# Fitting a minibinder to a halobacterial integrase

The binder covers a mostly helical surface of a site-specific integrase from Halobacteria. Lysine and arginine side chains lie there beside a tyrosine, a valine and a polar loop. The 68-residue minibinder meets this surface mainly with its fourth helix, supported by its first.

Target sequence: MSLEPIDAESALELYLADKENELSEASLKGHKYRLGHFVRWCDEQEIENLNTLTGRQLHRYRLWRREDGDLNKVSEKTQMDTLRVFIRWLESIDGVEQDLSQKVLSPSITPDETSET

Starting binder: SLEEFEAFMALFLEALNGEGDPAAFRAVLSEAEKFLGISKDELEAEGISEDDYDEFKIDYEYFVEKYQ

Computed backbone of the complex, before any changes:
Amino acid sequence: MSLEPIDAESALELYLADKENELSEASLKGHKYRLGHFVRWCDEQEIENLNTLTGRQLHRYRLWRREDGDLNKVSEKTQMDTLRVFIRWLESIDGVEQDLSQKVLSPSITPDETSET
Amino acid sequence: SLEEFEAFMALFLEALNGEGDPAAFRAVLSEAEKFLGISKDELEAEGISEDDYDEFKIDYEYFVEKYQ
């Protein structure tokens, strides 16, 4: 099965159109905001075709986004969780390799270590 | 303060993902209102990043929508 070429901006436009009937207005607004940062990063990295996207690049995005926005862990988790949903959707339209979404990692919002006994 | 904001964001996220009774929802929403209307200068003075505040505002809007 071959992948279908697509750029980040076009992918986001299609994603939002596809989710319009599944997500509330507030959710769509949130997804657009969060994924807009990923589109901007792709442009800065000169990633023109998402077919070549790798887990290593997604890890670099996570680190870059944290520094770029001075994000706390809650914001980072939310944005990476949203990105994972977007990447999984890209798998469904053959825009990226299968199972790439499993490589999108989020930080844990963990309580104090006292809970580990 | 920055510490209060960060602690509240974690609590807010838990409330958004969990089941709660209406009284708990109202309490969380009321507490969130303390952070509304913060200016850019106030964010800087408190040490709160603009991007973190954007996430709070998005979550607040979603929370209001879900509660109603």
């Amino acid at each position: 099965m071959s992948l279908e070429p697509i750029d980040a901006e076009s992918a986001l436009e299609l994603y939002l159109a596809d989710k319009e009937n599944e997500l509330s207005e507030a959710s769509l607004k949130g997804h657009k905001y969060r994924l807009g940062h990923f589109v901007r990063w792709c442009d800065e990295q000169e990633i023109e075709n998402l077919n070549t996207l790798t887990g290593r690049q997604l890890h670099r995005y996570r680190l870059w986004r944290r520094e770029d926005g001075d994000l706390n862990k809650v914001s980072e988790k939310t944005q990476m969780d949203t990105l994972r949903v977007f990447i999984r959707w890209l798998e469904s339209i053959d825009g990226v390799e299968q199972d790439l979404s499993q490589k999108v990692l989020s930080p844990s919002i963990t309580p104090d270590e006292t809970s580990e006994t | 303060s920055l510490e209060e904001f960060e602690a509240f964001m974690a609590l807010f996220l838990e409330a958004l993902n969990g089941e709660g009774d209406p009284a708990a929802f109202r309490a969380v929403l009321s507490e969130a209102e303390k952070f509304l209307g913060i200016s850019k200068d106030e964010l800087e003075a408190e040490g709160i990043s603009e991007d973190d505040y954007d996430e709070f505002k998005i979550d607040y809007e979603y929370f209001v929508e879900k509660y109603q």

All structures and outcomes here are computed, and none has been confirmed by experiment. Every swap is made in the binder, and each trial is compared with the baseline, the best design so far.

## Trial 1

Problem: Would you expect D51R+E65H to help the binder engage the target? Binder Asp51 forms a salt bridge with target Arg65, and Glu65 hydrogen-bonds to target Ser24.

Solution: No, it is predicted to hinder engagement severely, and no reliable pose emerges. Placing an arginine opposite target Arg65 probably turns attraction into repulsion, though the histidine may also contribute.

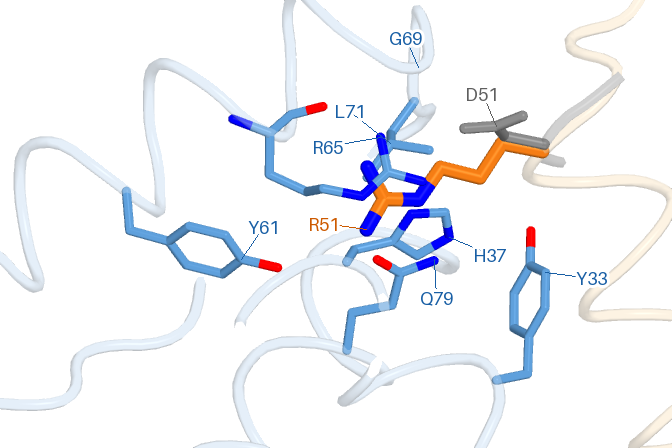
D51R is overlaid on the earlier pose, with the old side chain gray, the new one orange, and target residues including Arg65 and Leu71 blue. Here and below, any dashes link polar atoms that lie close in one sampled model; the text counts only contacts that most of the models share.

## Trial 2

Problem: Would D52N+E65F make a stronger or a weaker candidate? Binder Asp52 hydrogen-bonds to target Asn72 and Ser75, and Glu65 to target Ser24.

Solution: Much weaker, the prediction suggests, with no dependable placement. Both swaps remove negative charge, and phenylalanine cannot replace glutamate's hydrogen bond, so either could be responsible.

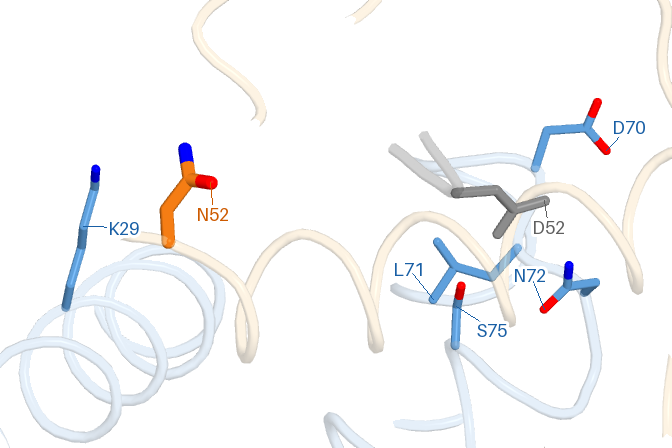
D52N is overlaid on the earlier pose, with target Leu71, Asn72 and Ser75.

## Trial 3

Problem: Would D51S+D54H+I58T be expected to bind more weakly than the baseline, or more strongly? Binder Asp51 pairs with target Arg65, Asp54 hydrogen-bonds to target Tyr33, and Ile58 rests against target Gly30 and Tyr33.

Solution: Far more weakly, by prediction. The binder finds no convincing position, plausibly because a salt bridge and the tyrosine's partners are disturbed together.

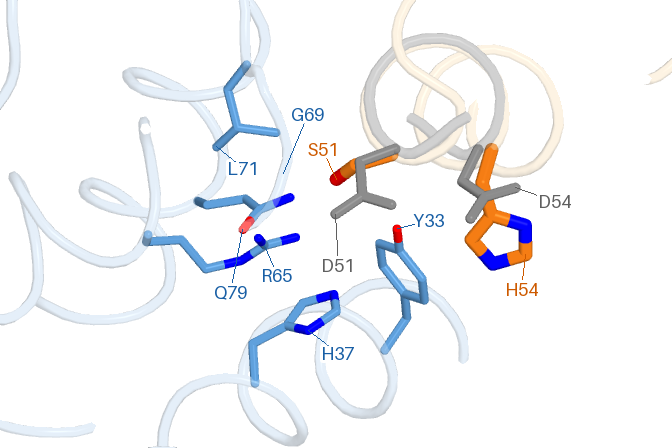
D51S+D54H is overlaid on the earlier pose, with target Tyr33, His37 and Arg65.

## Trial 4

Problem: Would you expect E3R+E50S+E55D to help engagement? Binder Glu55 forms a salt bridge with target Arg34 and a hydrogen bond with Gln79. Binder Glu3 and Glu50 have no lasting target contacts.

Solution: No, predicted engagement is about the same, so the baseline stays. Asp55 keeps both interactions and adds a hydrogen bond to target Thr78. The shorter acid apparently still reaches its partners.

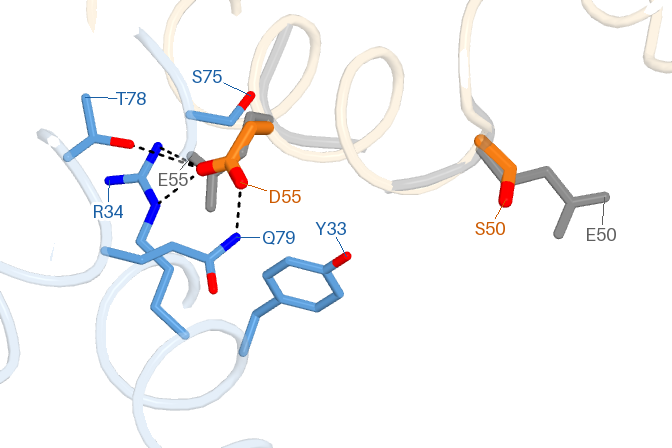
E55D+E50S is shown with target Arg34, Thr78 and Gln79.

## Trial 5

Problem: Would E3K+Y62E make a stronger or a weaker candidate? Binder Tyr62 leans on target Ala26, while Glu3 has no regular partner on the target.

Solution: Stronger, according to the prediction, and both swaps carry forward. Glu62 keeps the Ala26 contact, hydrogen-bonds to target Ser27 and forms a salt bridge with target Arg34. Lys3 only grazes target Thr114 and Glu116. An acid near the arginine is the likelier benefit, although neither swap is tested alone.

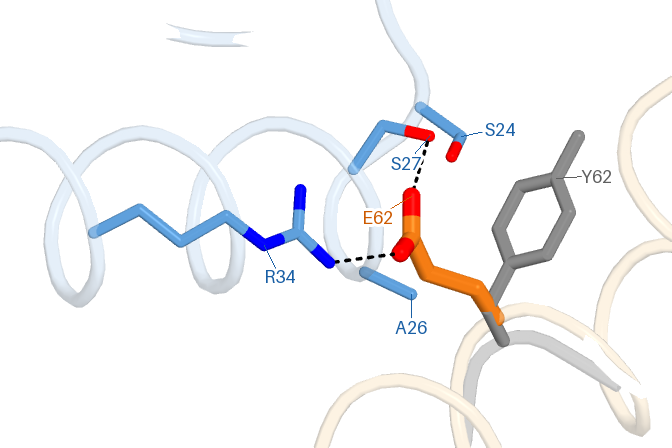
Y62E is shown with target Ala26, Ser27 and Arg34.

## Trial 6

Problem: Would M9N+D51M+E55F+I58E be expected to weaken binding or strengthen it? Binder Met9 and Ile58 lie against target Val74 and Tyr33, while binder Asp51 and Glu55 pair with target Arg65 and Arg34.

Solution: Predicted binding is far weaker, with no trustworthy pose. Two acids turn hydrophobic and two hydrophobic residues turn polar, which probably mismatches the surface in several places.

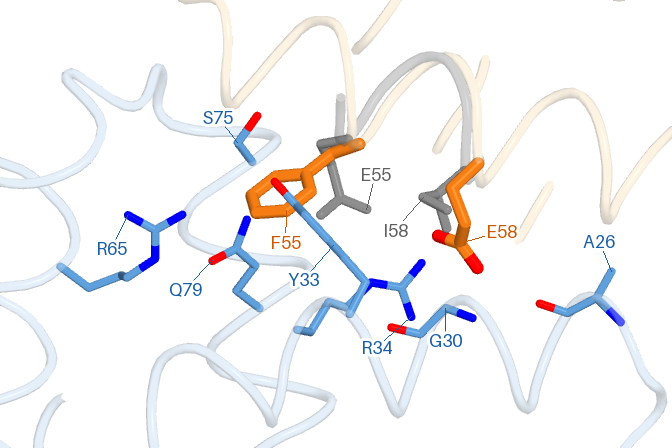
E55F+I58E is overlaid on the earlier pose, with target Tyr33, Arg34 and Gln79.

## Trial 7

Problem: Would you expect D51Y+E55D+E61D+E62Y to help engagement? All four binder acids form salt bridges: Asp51 with target Arg65, Glu55 and Glu62 with target Arg34, and Glu61 with target Lys29.

Solution: No, it is expected to hinder engagement greatly, and the pose is uncertain. E55D is tolerated in trial 4, so suspicion falls more on the uncharged tyrosines and the shortened acid at 61.

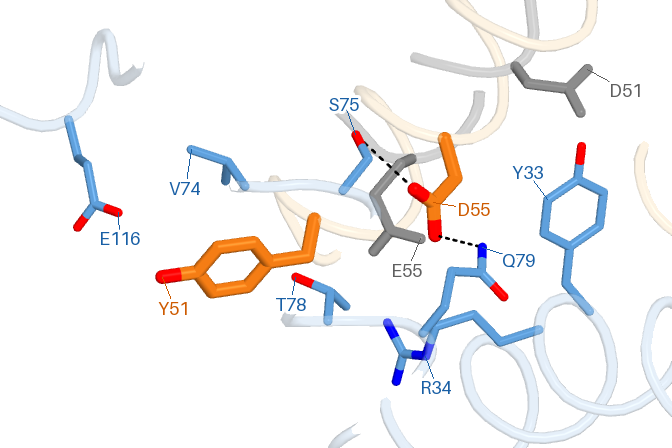
E55D+D51Y is shown with target Tyr33, Arg34 and Gln79.

## Trial 8

Problem: Would A10Q+D54F+E55Y+E61R make a stronger or a weaker candidate? Binder Ala10 brushes target Val74 and Ile109, Asp54 meets target Tyr33, and Glu55 and Glu61 pair with target Arg34 and Lys29.

Solution: Much weaker, as modelled, with no settled placement. Trading three acids for two bulky rings and a positive charge probably suits this basic patch poorly.

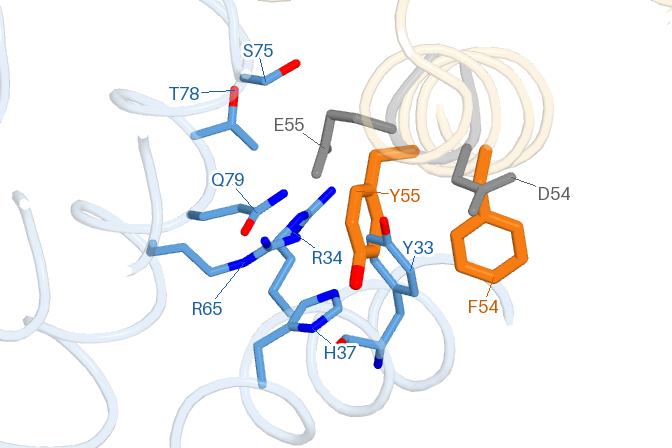
E55Y+D54F is overlaid on the earlier pose, with target Tyr33, Arg34 and His37.

## Trial 9

Problem: Would I58L+D59L+E65Q be expected to bind more weakly or more strongly? Binder Ile58 touches target Tyr33, Asp59 pairs with target Arg34, and Glu65 hydrogen-bonds to target Ser24 and the Ala26 backbone.

Solution: Far more strongly, by prediction, and all three swaps enter the baseline. Leu58 spreads across target Lys29, Gly30 and Tyr33. Leu59 only skims target Arg34, Val74 and Thr78, and Gln65 keeps the backbone bond. Leucine may fit better over the small glycine, and Asp59 may be dispensable with two other acids serving Arg34, but the credit cannot be divided.

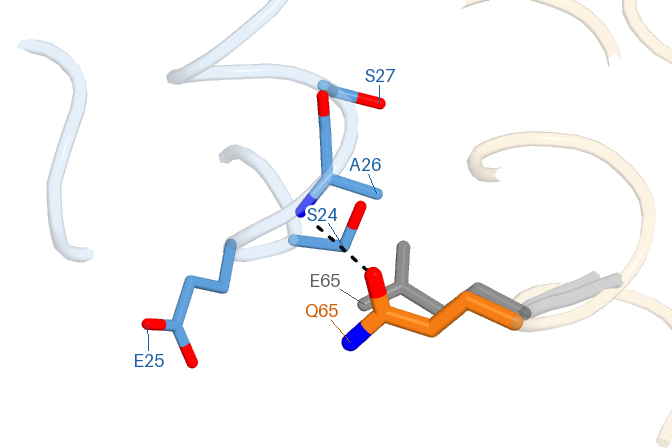
E65Q is shown with target Ser24 and Ala26.

## Trial 10

Problem: Would you expect L11R+L36A+Q65E to help engagement? Binder Leu11 and Leu36, in the first and second helices, make no consistent target contact. Gln65 touches target Ser24 and bonds to the Ala26 backbone.

Solution: No, it is predicted to hinder engagement sharply. Glu65 regains its hydrogen bond to target Ser24, while Arg11 and Ala36 find no steady target partners. These contacts do not explain the drop, but losing two leucines may loosen the binder's own fold.

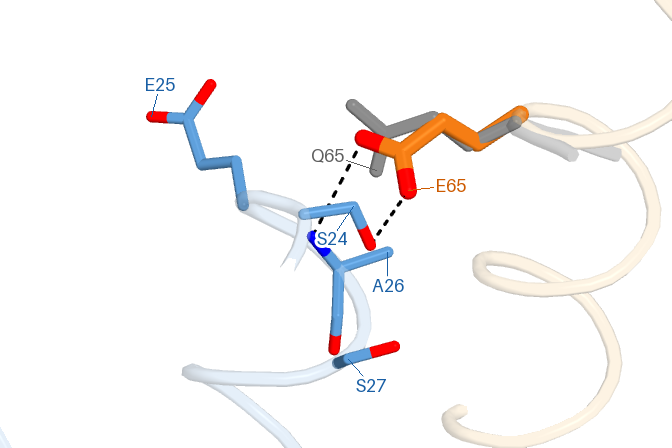
Q65E is shown with target Ser24, Glu25 and Ala26.

## Trial 11

Problem: Would A7R+F12L+E46Q+Q65E make a stronger or a weaker candidate? Of these binder residues only Gln65 consistently meets the target, at Ser24 and Ala26.

Solution: Stronger, the prediction suggests, and all four swaps are kept. Arg7 reaches target Ser115 and Glu65 bonds to target Ser24, while Leu12 and Gln46 stay off the interface. Binder Leu13 regains contact with target Val74, though Glu62 loses its salt bridge. The first helix may now sit better. Since Q65E also appears in trial 10, that loss probably comes from the other swaps.

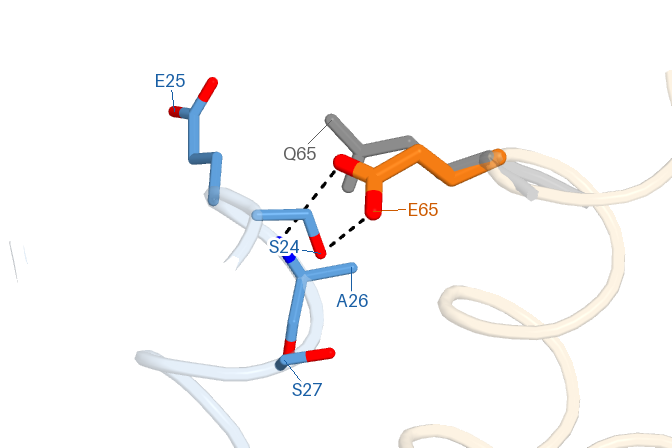
Q65E is shown with target Ser24, Ala26 and Ser27.

## Trial 12

Problem: Would L11R+E50S be expected to weaken binding or strengthen it? Binder Leu11 now grazes target Thr114, and Glu50 has no lasting target contact.

Solution: Predicted binding is weaker. Arg11 lies against target Thr114 and Glu116, but binder Asp51 loses touch with target Leu71. Both variants carrying L11R fall behind, which suggests that leucine serves better here without isolating its effect.

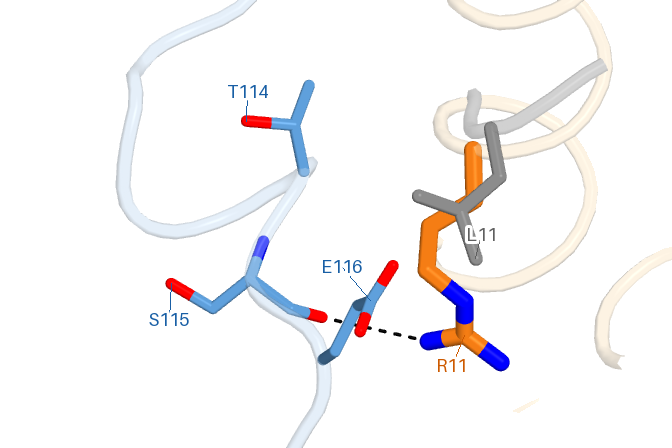
L11R is shown with target Thr114, Ser115 and Glu116.

## Trial 13

Problem: Would you expect M9Q+E14A+V28I+E61D to help engagement? Binder Met9 touches target Val74, Glu14 touches target Thr114, and Glu61 pairs with target Lys29. Binder Val28 lies off the interface.

Solution: No, it is expected to hinder engagement. Gln9 adds hydrogen bonds to target Asn72 and Ser75, but binder Asp52 loses one to Asn72. Ala14 loses its contact, and Asp61 merely brushes target Ala26. Aspartate may be too short to reach the lysine.

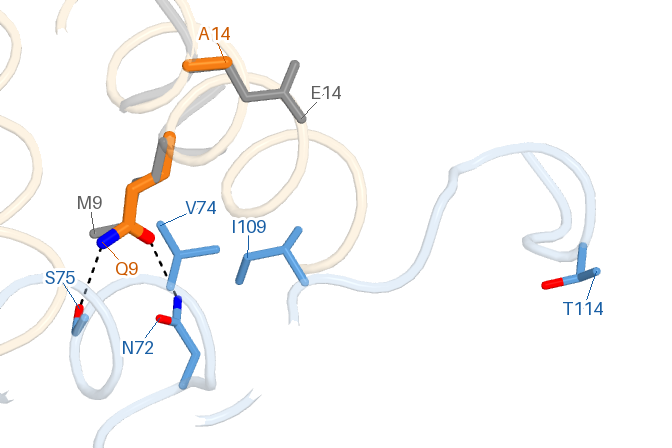
M9Q+E14A is shown with target Asn72, Val74, Ser75 and Thr114.

## Trial 14

Problem: Would L2P+A24E make a stronger or a weaker candidate? Binder Leu2 and Ala24, in the first and second helices, have no regular target partners.

Solution: Weaker, as modelled. Neither replacement gains a partner, and binder Leu13 slips off target Val74. An indirect change in helix packing is possible, but the contacts leave the cause open.

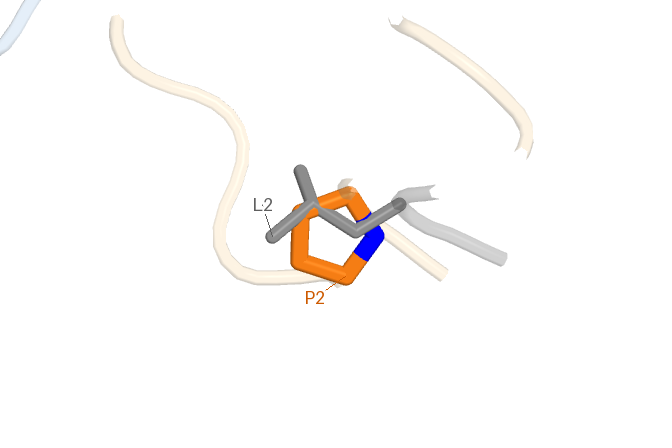
L2P is shown with no target residue close enough to draw.

## Trial 15

Problem: Would R7M+L13Q+E55A be expected to bind more weakly or more strongly? Binder Arg7 touches target Ser115, Leu13 covers target Val74 and Lys77, and Glu55 bonds to target Arg34 and Gln79.

Solution: Far more weakly, by prediction. Met7 loses its contact, Gln13 keeps the same neighbours, and Ala55 only skims target Tyr33 and Ser75. Losing the salt bridge and hydrogen bond at 55 is a likely cause, though the other swaps may contribute.

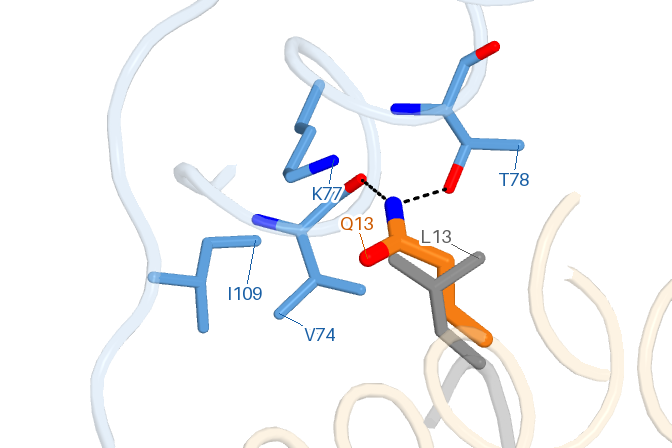
L13Q is shown with target Val74 and Lys77.

## Trial 16

Problem: Would you expect D54E+F56W+E62Q to help engagement? Binder Asp54 rests on target Tyr33, Glu62 touches target Ala26 and bonds to Ser27, and binder Phe56 has no consistent target contact.

Solution: No, it is predicted to hinder engagement. The replacements keep the same contacts, so these offer no explanation. Gln62 may forfeit longer-range attraction to target Arg34, or the larger Trp56 may crowd the binder.

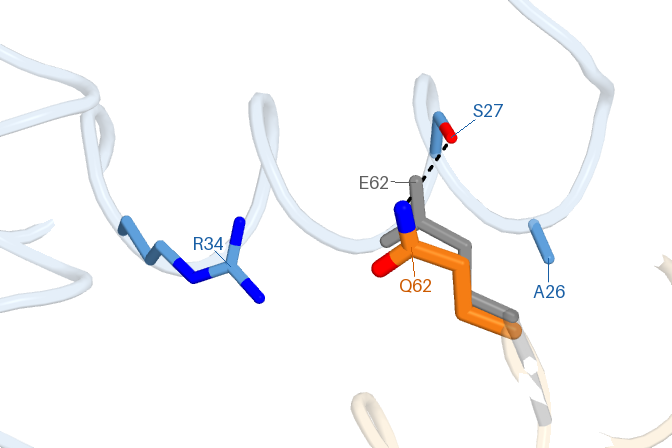
E62Q is shown with target Ala26, Ser27 and Arg34.

## Trial 17

Problem: Would G37A+D41E make a stronger or a weaker candidate? Binder Gly37 lies in a loop and Asp41 in the third helix, both off the interface.

Solution: Weaker, according to the prediction, although the contacts do not change. Glycine allows backbone turns that alanine resists, so the loop may be strained.

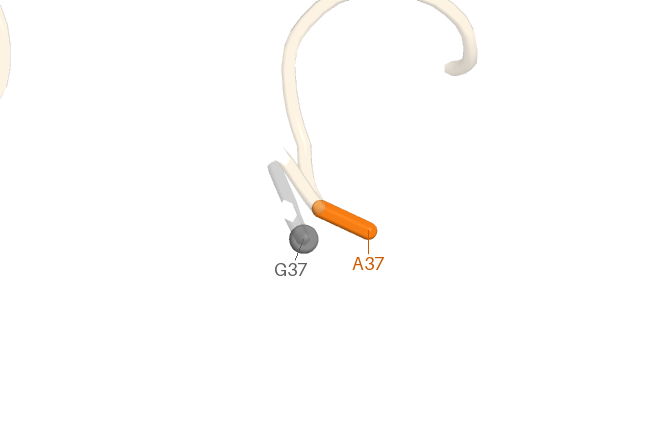
G37A is shown with no target residue within drawing range.

## Trial 18

Problem: Would S49A+D51A+L59I be expected to weaken binding or strengthen it? Binder Ser49 hydrogen-bonds to the target backbone at Gly69 and Asp70. Binder Asp51 pairs with target Arg65, and Leu59 grazes target Arg34, Val74 and Thr78.

Solution: Predicted binding is far weaker. The alanines still touch the target but lose the hydrogen bonds and salt bridge, while Ile59 grazes the same residues as before. The missing polar anchors probably matter most.

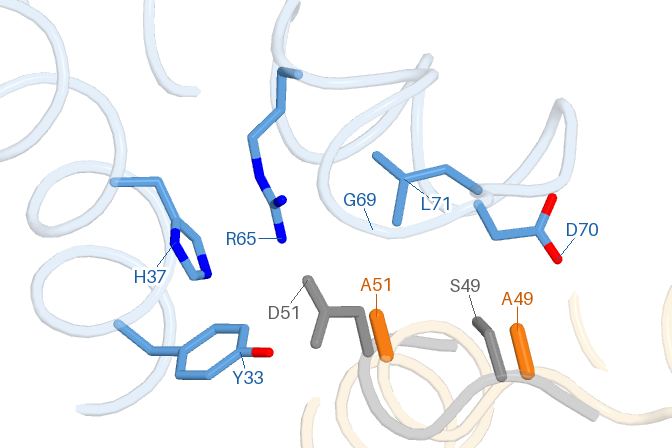
D51A+S49A is shown with target Arg65, Gly69 and Asp70.

## Trial 19

Problem: Would you expect K3E+E6Q+D54G+L59F to help engagement? Binder Glu6 and Asp54 rest on target Asn72 and Tyr33. Binder Lys3 brushes target Thr117, and Leu59 skims target Arg34, Val74 and Thr78.

Solution: No, it is expected to hinder engagement greatly. Gln6 keeps its contact and Phe59 settles against target Val74 and Thr78, but Glu3 and Gly54 lack target partners, and binder Glu55 loses touch with Thr78. Glycine may both uncover the tyrosine and destabilize the fourth helix.

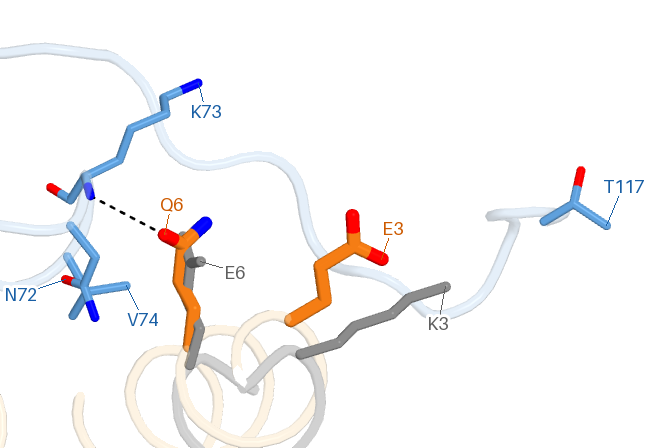
E6Q+K3E is shown with target Asn72 and Thr117.

## What this target wants from a binder

The best design comes from trial 11 and is predicted to bind far better than the start. It carries E3K+A7R+F12L+E46Q+I58L+D59L+Y62E, with position 65 back at glutamate.

Final binder: SLKEFERFMALLLEALNGEGDPAAFRAVLSEAEKFLGISKDELEAQGISEDDYDEFKLLYEEFVEKYQ

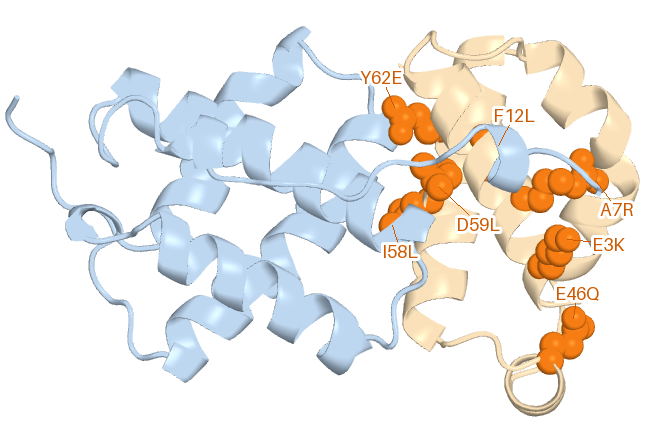
The final complex shows the target in pale blue and the binder in pale orange, with side chains that differ from the start as orange spheres.

The predictions favor an acidic fourth helix with a hydrophobic middle, although the swaps come in groups and each position's role is inferred. Binder Asp51, an acid of either length at 55, and Glu61 meet target Arg65, Arg34 and Lys29 respectively. Binder Leu58 covers target Gly30 and Tyr33, with Asp54 alongside, and position 59 accepts leucine in place of an acid.

Hydrogen bonds hold both ends of this helix. Binder Ser49 and Asp52 address the target stretch from Gly69 to Ser75, while binder Glu62 and Glu65 address target Ser24 to Ser27, with glutamine also workable at 65. From the first helix, hydrophobic Met9 and Leu13 cover target Val74, and Arg7 and Glu14 reach the target's tail.

The predictions disfavor removing the acids at 51 and 55, shortening or reversing the one at 61, and putting polar residues at 58 or glycine at 54. They also suggest caution with binder Leu11, Leu36 and Gly37, which make little or no target contact but may support the fold that presents the interface.